The site on this HNH endonuclease family protein poses a problem of hydrophobic fit. Its helices present leucine, isoleucine and phenylalanine side chains, bordered by charged residues and short strands. A binder has to cover that nonpolar surface closely while accommodating the polar groups around it.

Target sequence: MILLHSYLYAGGDQNELFDNDIEIEHIFPKKWQDTNYDGWLYADAESYLERLGNKIPFEKKLNIQAGNGYFGVKKVKYSDSSVYEVKCLGNYYKNDWIKDDIEKREESMIDRLISFFKENL

Starting binder, a 125-residue nanobody: QVQLQESGGGLVQAGGSLRLSCAASGRLDNVIIEGWFRKAPGKEREFVAAIALRRGSLYYADSVKGRFAFSRDNAKNTVYLQMNSLKPEDTAVYYCVALELSLSESNPLSRRVYWGQGTQVTVSS

All structures and binding outcomes described here are computed, and none is measured. Numbering is sequential along each chain rather than by an antibody scheme.

In the starting model, binder I33, F37, F47, A50, V97 and L99 gather around target F117. The binder's CDR2 meets target E106, I110, D111 and I114, while its CDR3 extends across target L4, H5, F18, I24 and L52. Each step mutates the baseline, meaning the best design so far, and is compared with it.

## Step 1: R55T

R55T in CDR2 leaves predicted binding about the same. The arginine lies against target I110 and forms a salt bridge with D111, whereas threonine only grazes I110. The salt bridge seems to contribute little overall, perhaps because water competes for both charges. The baseline keeps R55.

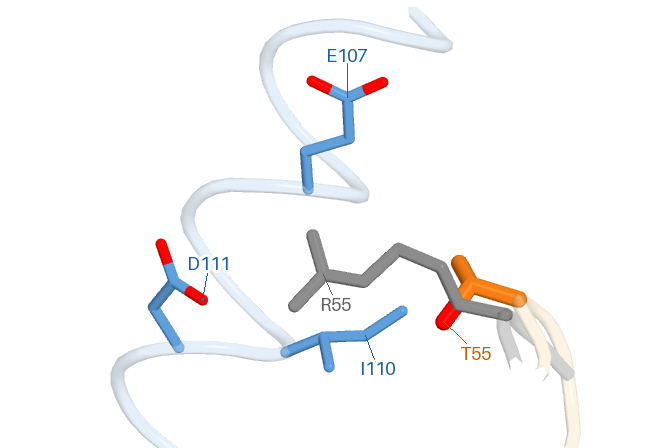
R55T beside target E107, I110 and D111, with the old side chain in gray, the new one in orange and target residues in blue. Throughout, dashed lines are the polar contacts of just the one model drawn; the text goes by what most predictions agree on, which may be fewer bonds.

## Step 2: N30D/E105D

With N30D/E105D, predicted binding is stronger. CDR1 position 30 has no persistent target contact before or after. In CDR3, E105 only brushes target I24, H26 and K30, while the shorter D105 hydrogen-bonds to the I24 backbone. That bond is a plausible source of the gain, but neither mutation is tested alone. Both enter the baseline.

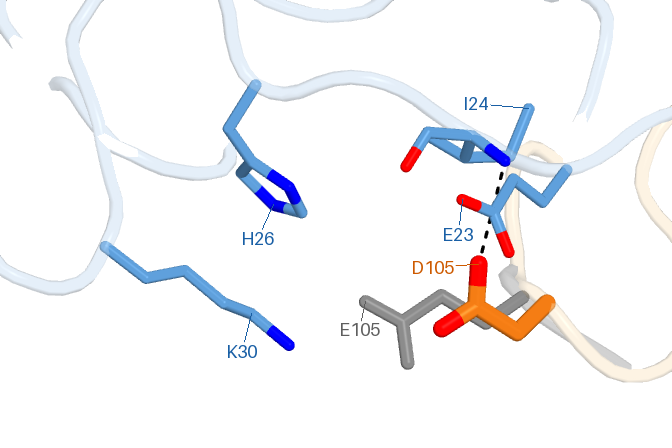
E105D with target E23, I24, H26 and K30.

## Step 3: I32F/L99F

The pair I32F/L99F makes no appreciable difference to predicted binding. CDR1 position 32 exchanges a faint contact with target L113 for a fuller one with L52. In CDR3, F99 keeps target F117 and adds L4, L113 and F116, but binder L101 loses target L8. The gains and losses may offset each other, and neither mutation is kept.

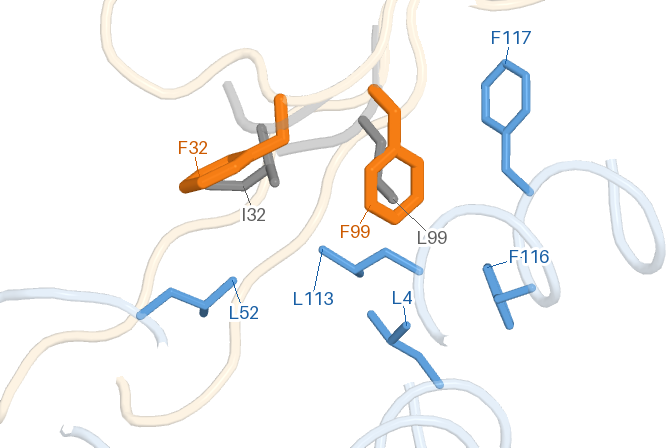
L99F and I32F among target L4, L52, L113, F116 and F117.

## Step 4: I33T

Predicted binding is much weaker with I33T. This CDR1 isoleucine spans target L113, I114 and F117, of which threonine retains only F117. Binder L101 also loses target L113. A smaller, polar side chain probably covers this hydrophobic patch poorly and pays to bury its hydroxyl. I33 stays.

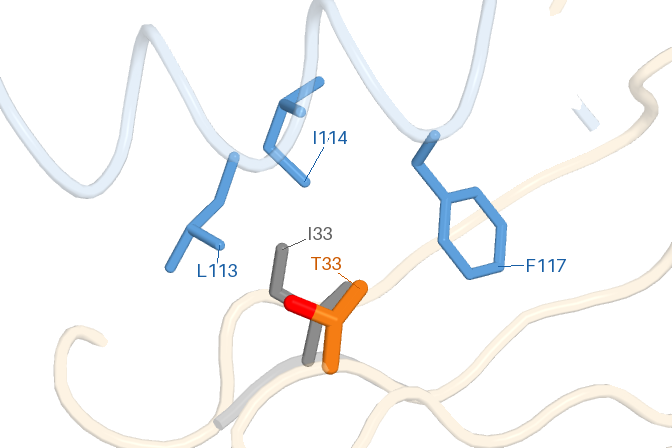
I33T against target L113, I114 and F117.

## Step 5: V97Y/S104Y

The CDR3 mutations V97Y/S104Y weaken predicted binding sharply. In the baseline, V97 rests on target F117 and S104 skims target I24. The variant cannot be placed reliably, so it offers no contacts to interpret. Crowding near target F117 is conceivable, but either tyrosine could be responsible. Both are dropped.

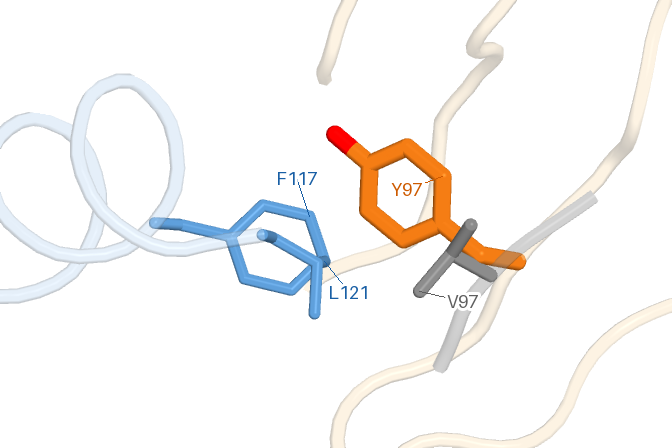
V97Y with target F117 and L121.

## Step 6: V97I

V97I gives much weaker predicted binding. Isoleucine still meets target F117, but the surroundings shift. Binder A50, L101 and W115 lose target F117, L113 and L121, respectively. Meanwhile binder R54 gains target R51, binder L99 gains target L113, and binder Y59 hydrogen-bonds to target D111. The extra carbon may disturb an already close fit, and the baseline retains valine.

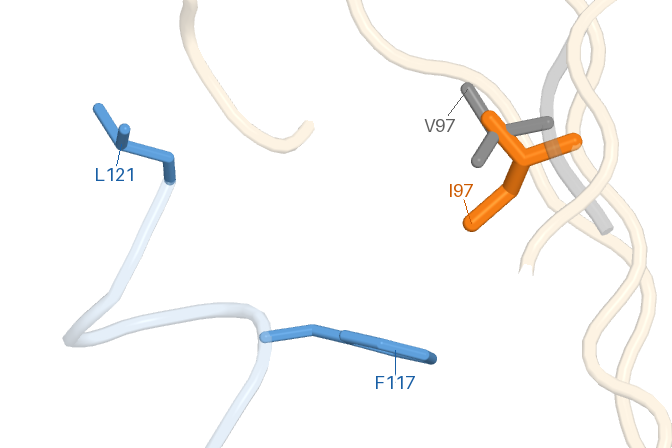
V97I next to target F117 and L121.

## Step 7: I32R

I32R makes predicted binding stronger. Where isoleucine hardly reaches target L113, arginine lies against both L52 and L113. Its long aliphatic stem may cover the leucines while its charged tip stays hydrated. Phenylalanine here also reaches target L52 in step 3, without a gain, although L99F confounds that comparison. R32 joins the baseline.

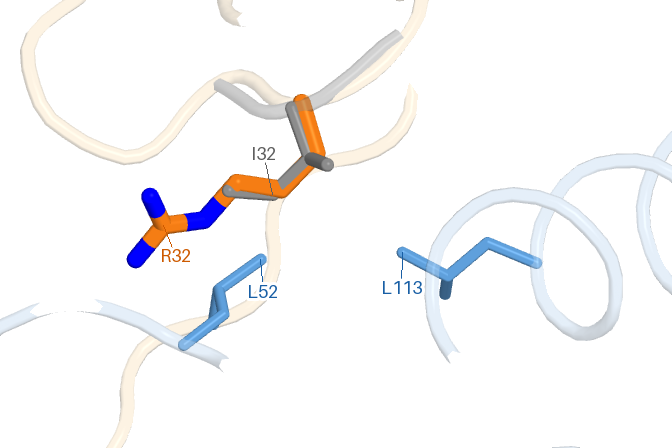
I32R alongside target L52 and L113.

## Step 8: R55T

On the updated baseline, R55T again leaves predicted binding essentially unchanged. Threonine gives up the salt bridge to target D111 and most of the contact with I110, while binder L99 picks up target L113. The repeat supports the inference that this charge pair is dispensable. With no gain, the mutation is set aside.

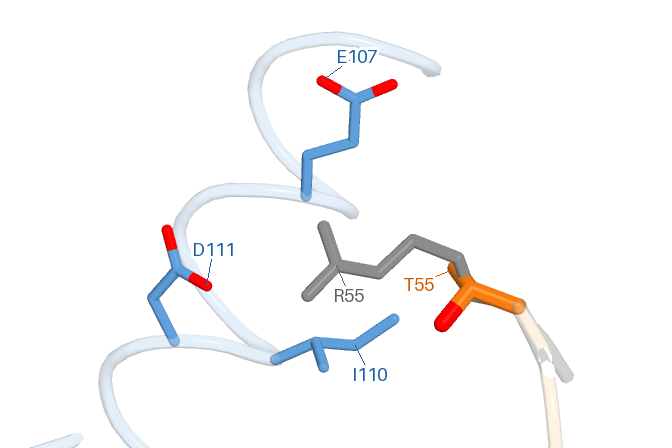
R55T near target E107, I110 and D111.

## Step 9: A50L

Predicted binding becomes far weaker with A50L in CDR2. Alanine sits against target F117, whereas leucine meets target I110 and L113, and the nanobody binds in a different pose. The original arrangement probably lacks room for the larger side chain. A50 is retained.

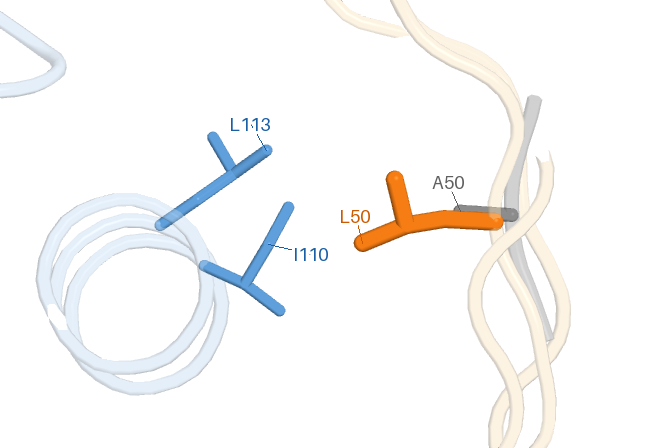
A50L with target I110 and L113, the old binder laid onto the new pose.

## Step 10: S104T

S104T has no clear effect on predicted binding. Serine and threonine both make only glancing contact with target I24, so the added methyl group appears to find little to cover. The baseline is unchanged.

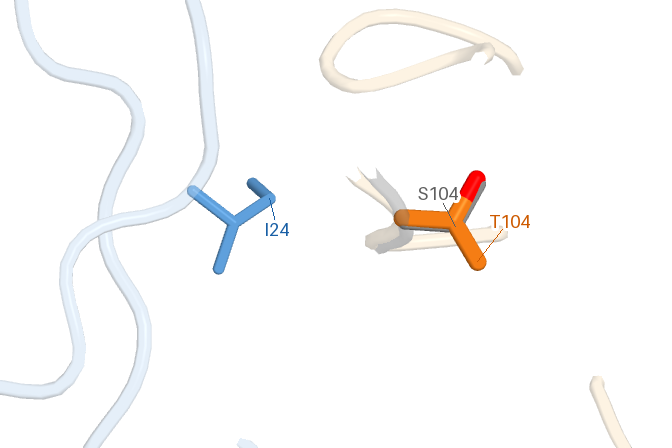
S104T beside target I24.

## Step 11: I33V

With I33V, predicted binding holds about level. Valine loses target L113 but keeps I114 and F117. Since the similarly sized threonine fares much worse, nonpolar character seems to matter more here than the full length of isoleucine. I33 remains in the baseline.

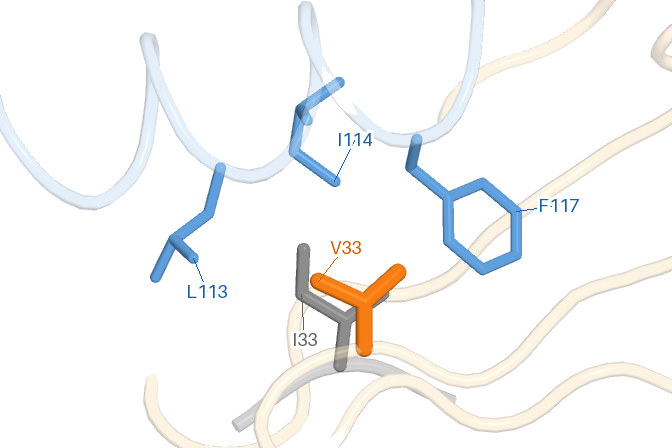
I33V against target L113, I114 and F117.

## Step 12: A50P

A50P weakens predicted binding greatly. Alanine contacts target F117, but the proline variant has no dependable placement, so contacts cannot explain the loss. Proline removes a backbone NH and restricts the chain, which might distort the start of CDR2. It is not carried forward.

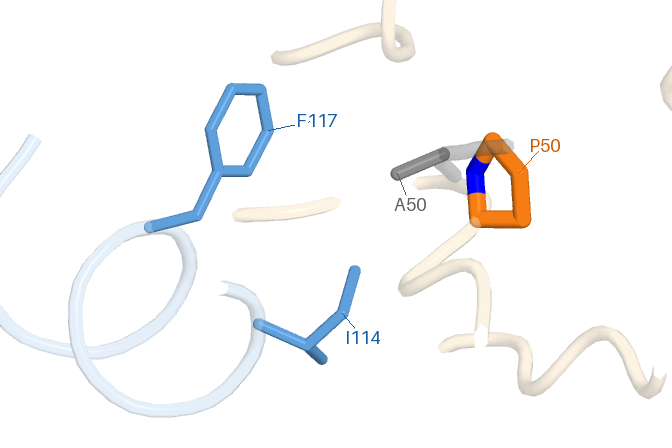
A50P with target I114 and F117, the variant laid onto the earlier design's pose.

## Step 13: G35L/Y59F

For G35L/Y59F, predicted binding is far weaker. In the baseline, G35 in CDR1 lightly touches target F117, and Y59 in CDR2 leans on target I114. The variant's pose is uncertain. Leucine may need space that glycine leaves free, or the tyrosine hydroxyl may matter; this pair cannot separate the two. Neither mutation is adopted.

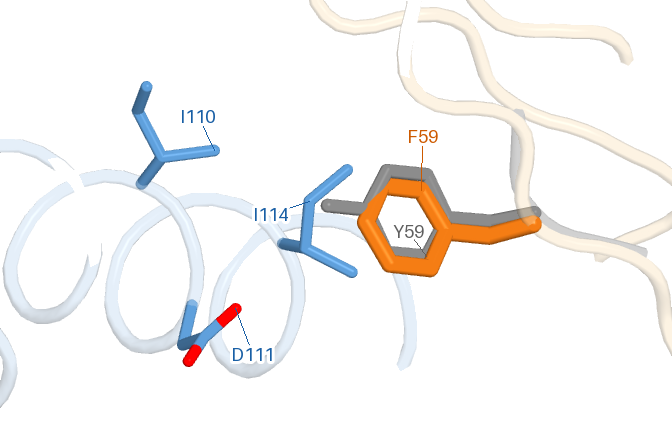
Y59F with target I110, D111 and I114, the variant laid onto the earlier design's pose.

## Step 14: V97I

Repeated with R32 present, V97I again makes predicted binding much weaker. Contact with target F117 persists, and binder P108 loses target E23, which hardly explains so large a drop. Still, both trials of this mutation suggest that position 97 tolerates little added bulk. V97 stays.

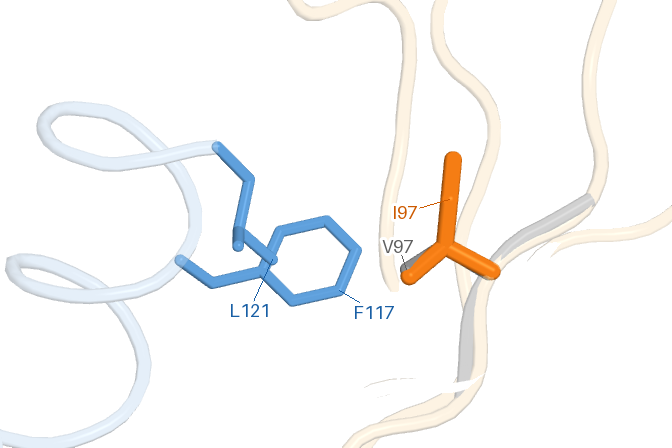
V97I beside target F117 and L121.

## Step 15: R111Y

Stronger predicted binding follows R111Y in CDR3. Arginine contacts target L4, and tyrosine keeps that contact while adding H5 and F116. A broad, uncharged ring probably suits this cluster of aliphatic and aromatic side chains better than a flexible cation does. Y111 becomes part of the baseline.

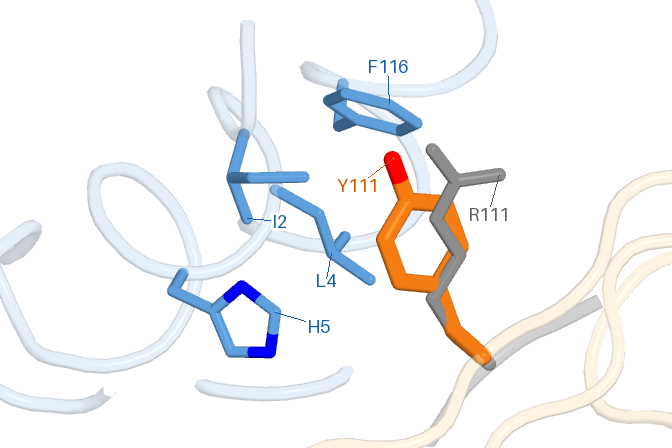
R111Y among target I2, L4, H5 and F116.

## Step 16: I33V

With Y111 in place, I33V leaves predicted binding much as it is. Valine once more keeps target I114 and F117 and gives up L113, suggesting that this particular contact is expendable. The baseline keeps isoleucine.

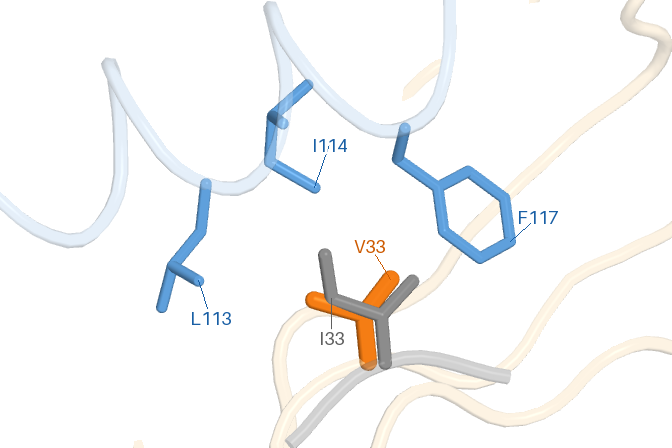
I33V near target L113, I114 and F117.

## The resulting design

The best design is N30D/I32R/E105D/R111Y. Its predicted binding is much stronger than that of the starting nanobody, and its interface is modelled with confidence.

Final sequence: QVQLQESGGGLVQAGGSLRLSCAASGRLDDVRIEGWFRKAPGKEREFVAAIALRRGSLYYADSVKGRFAFSRDNAKNTVYLQMNSLKPEDTAVYYCVALELSLSDSNPLSYRVYWGQGTQVTVSS

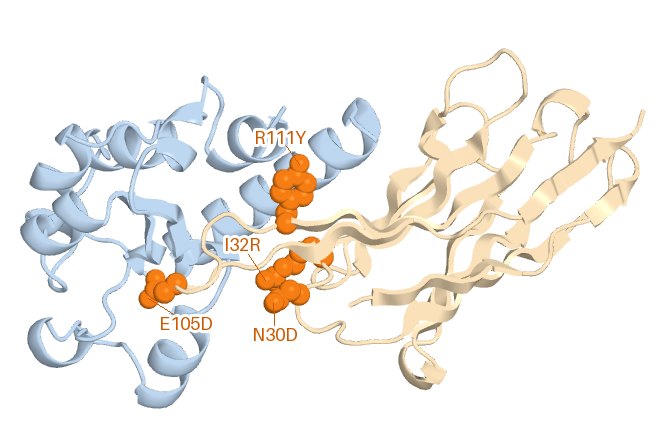
The whole final complex, with the target in pale blue, the binder in pale orange and the side chains that differ from the start as orange spheres.

## What this target wants

The predictions favor a close, nonpolar enclosure of target F117, formed by binder I33, F37, F47, A50, V97 and L99. Position 33 calls for a hydrophobic side chain, with isoleucine and valine about equal. Among the residues tried, alanine suits position 50 and valine suits position 97.

Around that core, the models favor arginine at 32 against target L113, and tyrosine at 111 against target L4, H5 and F116. Aspartate at 105, tested only together with D30, supplies a hydrogen bond to the target I24 backbone. Binder L101, L103, P108 and L109 extend the nonpolar coverage, and V113 and W115 meet target L121, though no mutation tests their importance.

The salt bridge from binder R55 appears optional, and threonine at 104 or paired phenylalanines at 32 and 99 bring no predicted benefit. The predictions argue against a polar residue at 33, leucine or proline at 50, even slightly more bulk at 97, and the combinations V97Y/S104Y and G35L/Y59F. They favor preserving the fit around target F117 and adding contacts at its margins.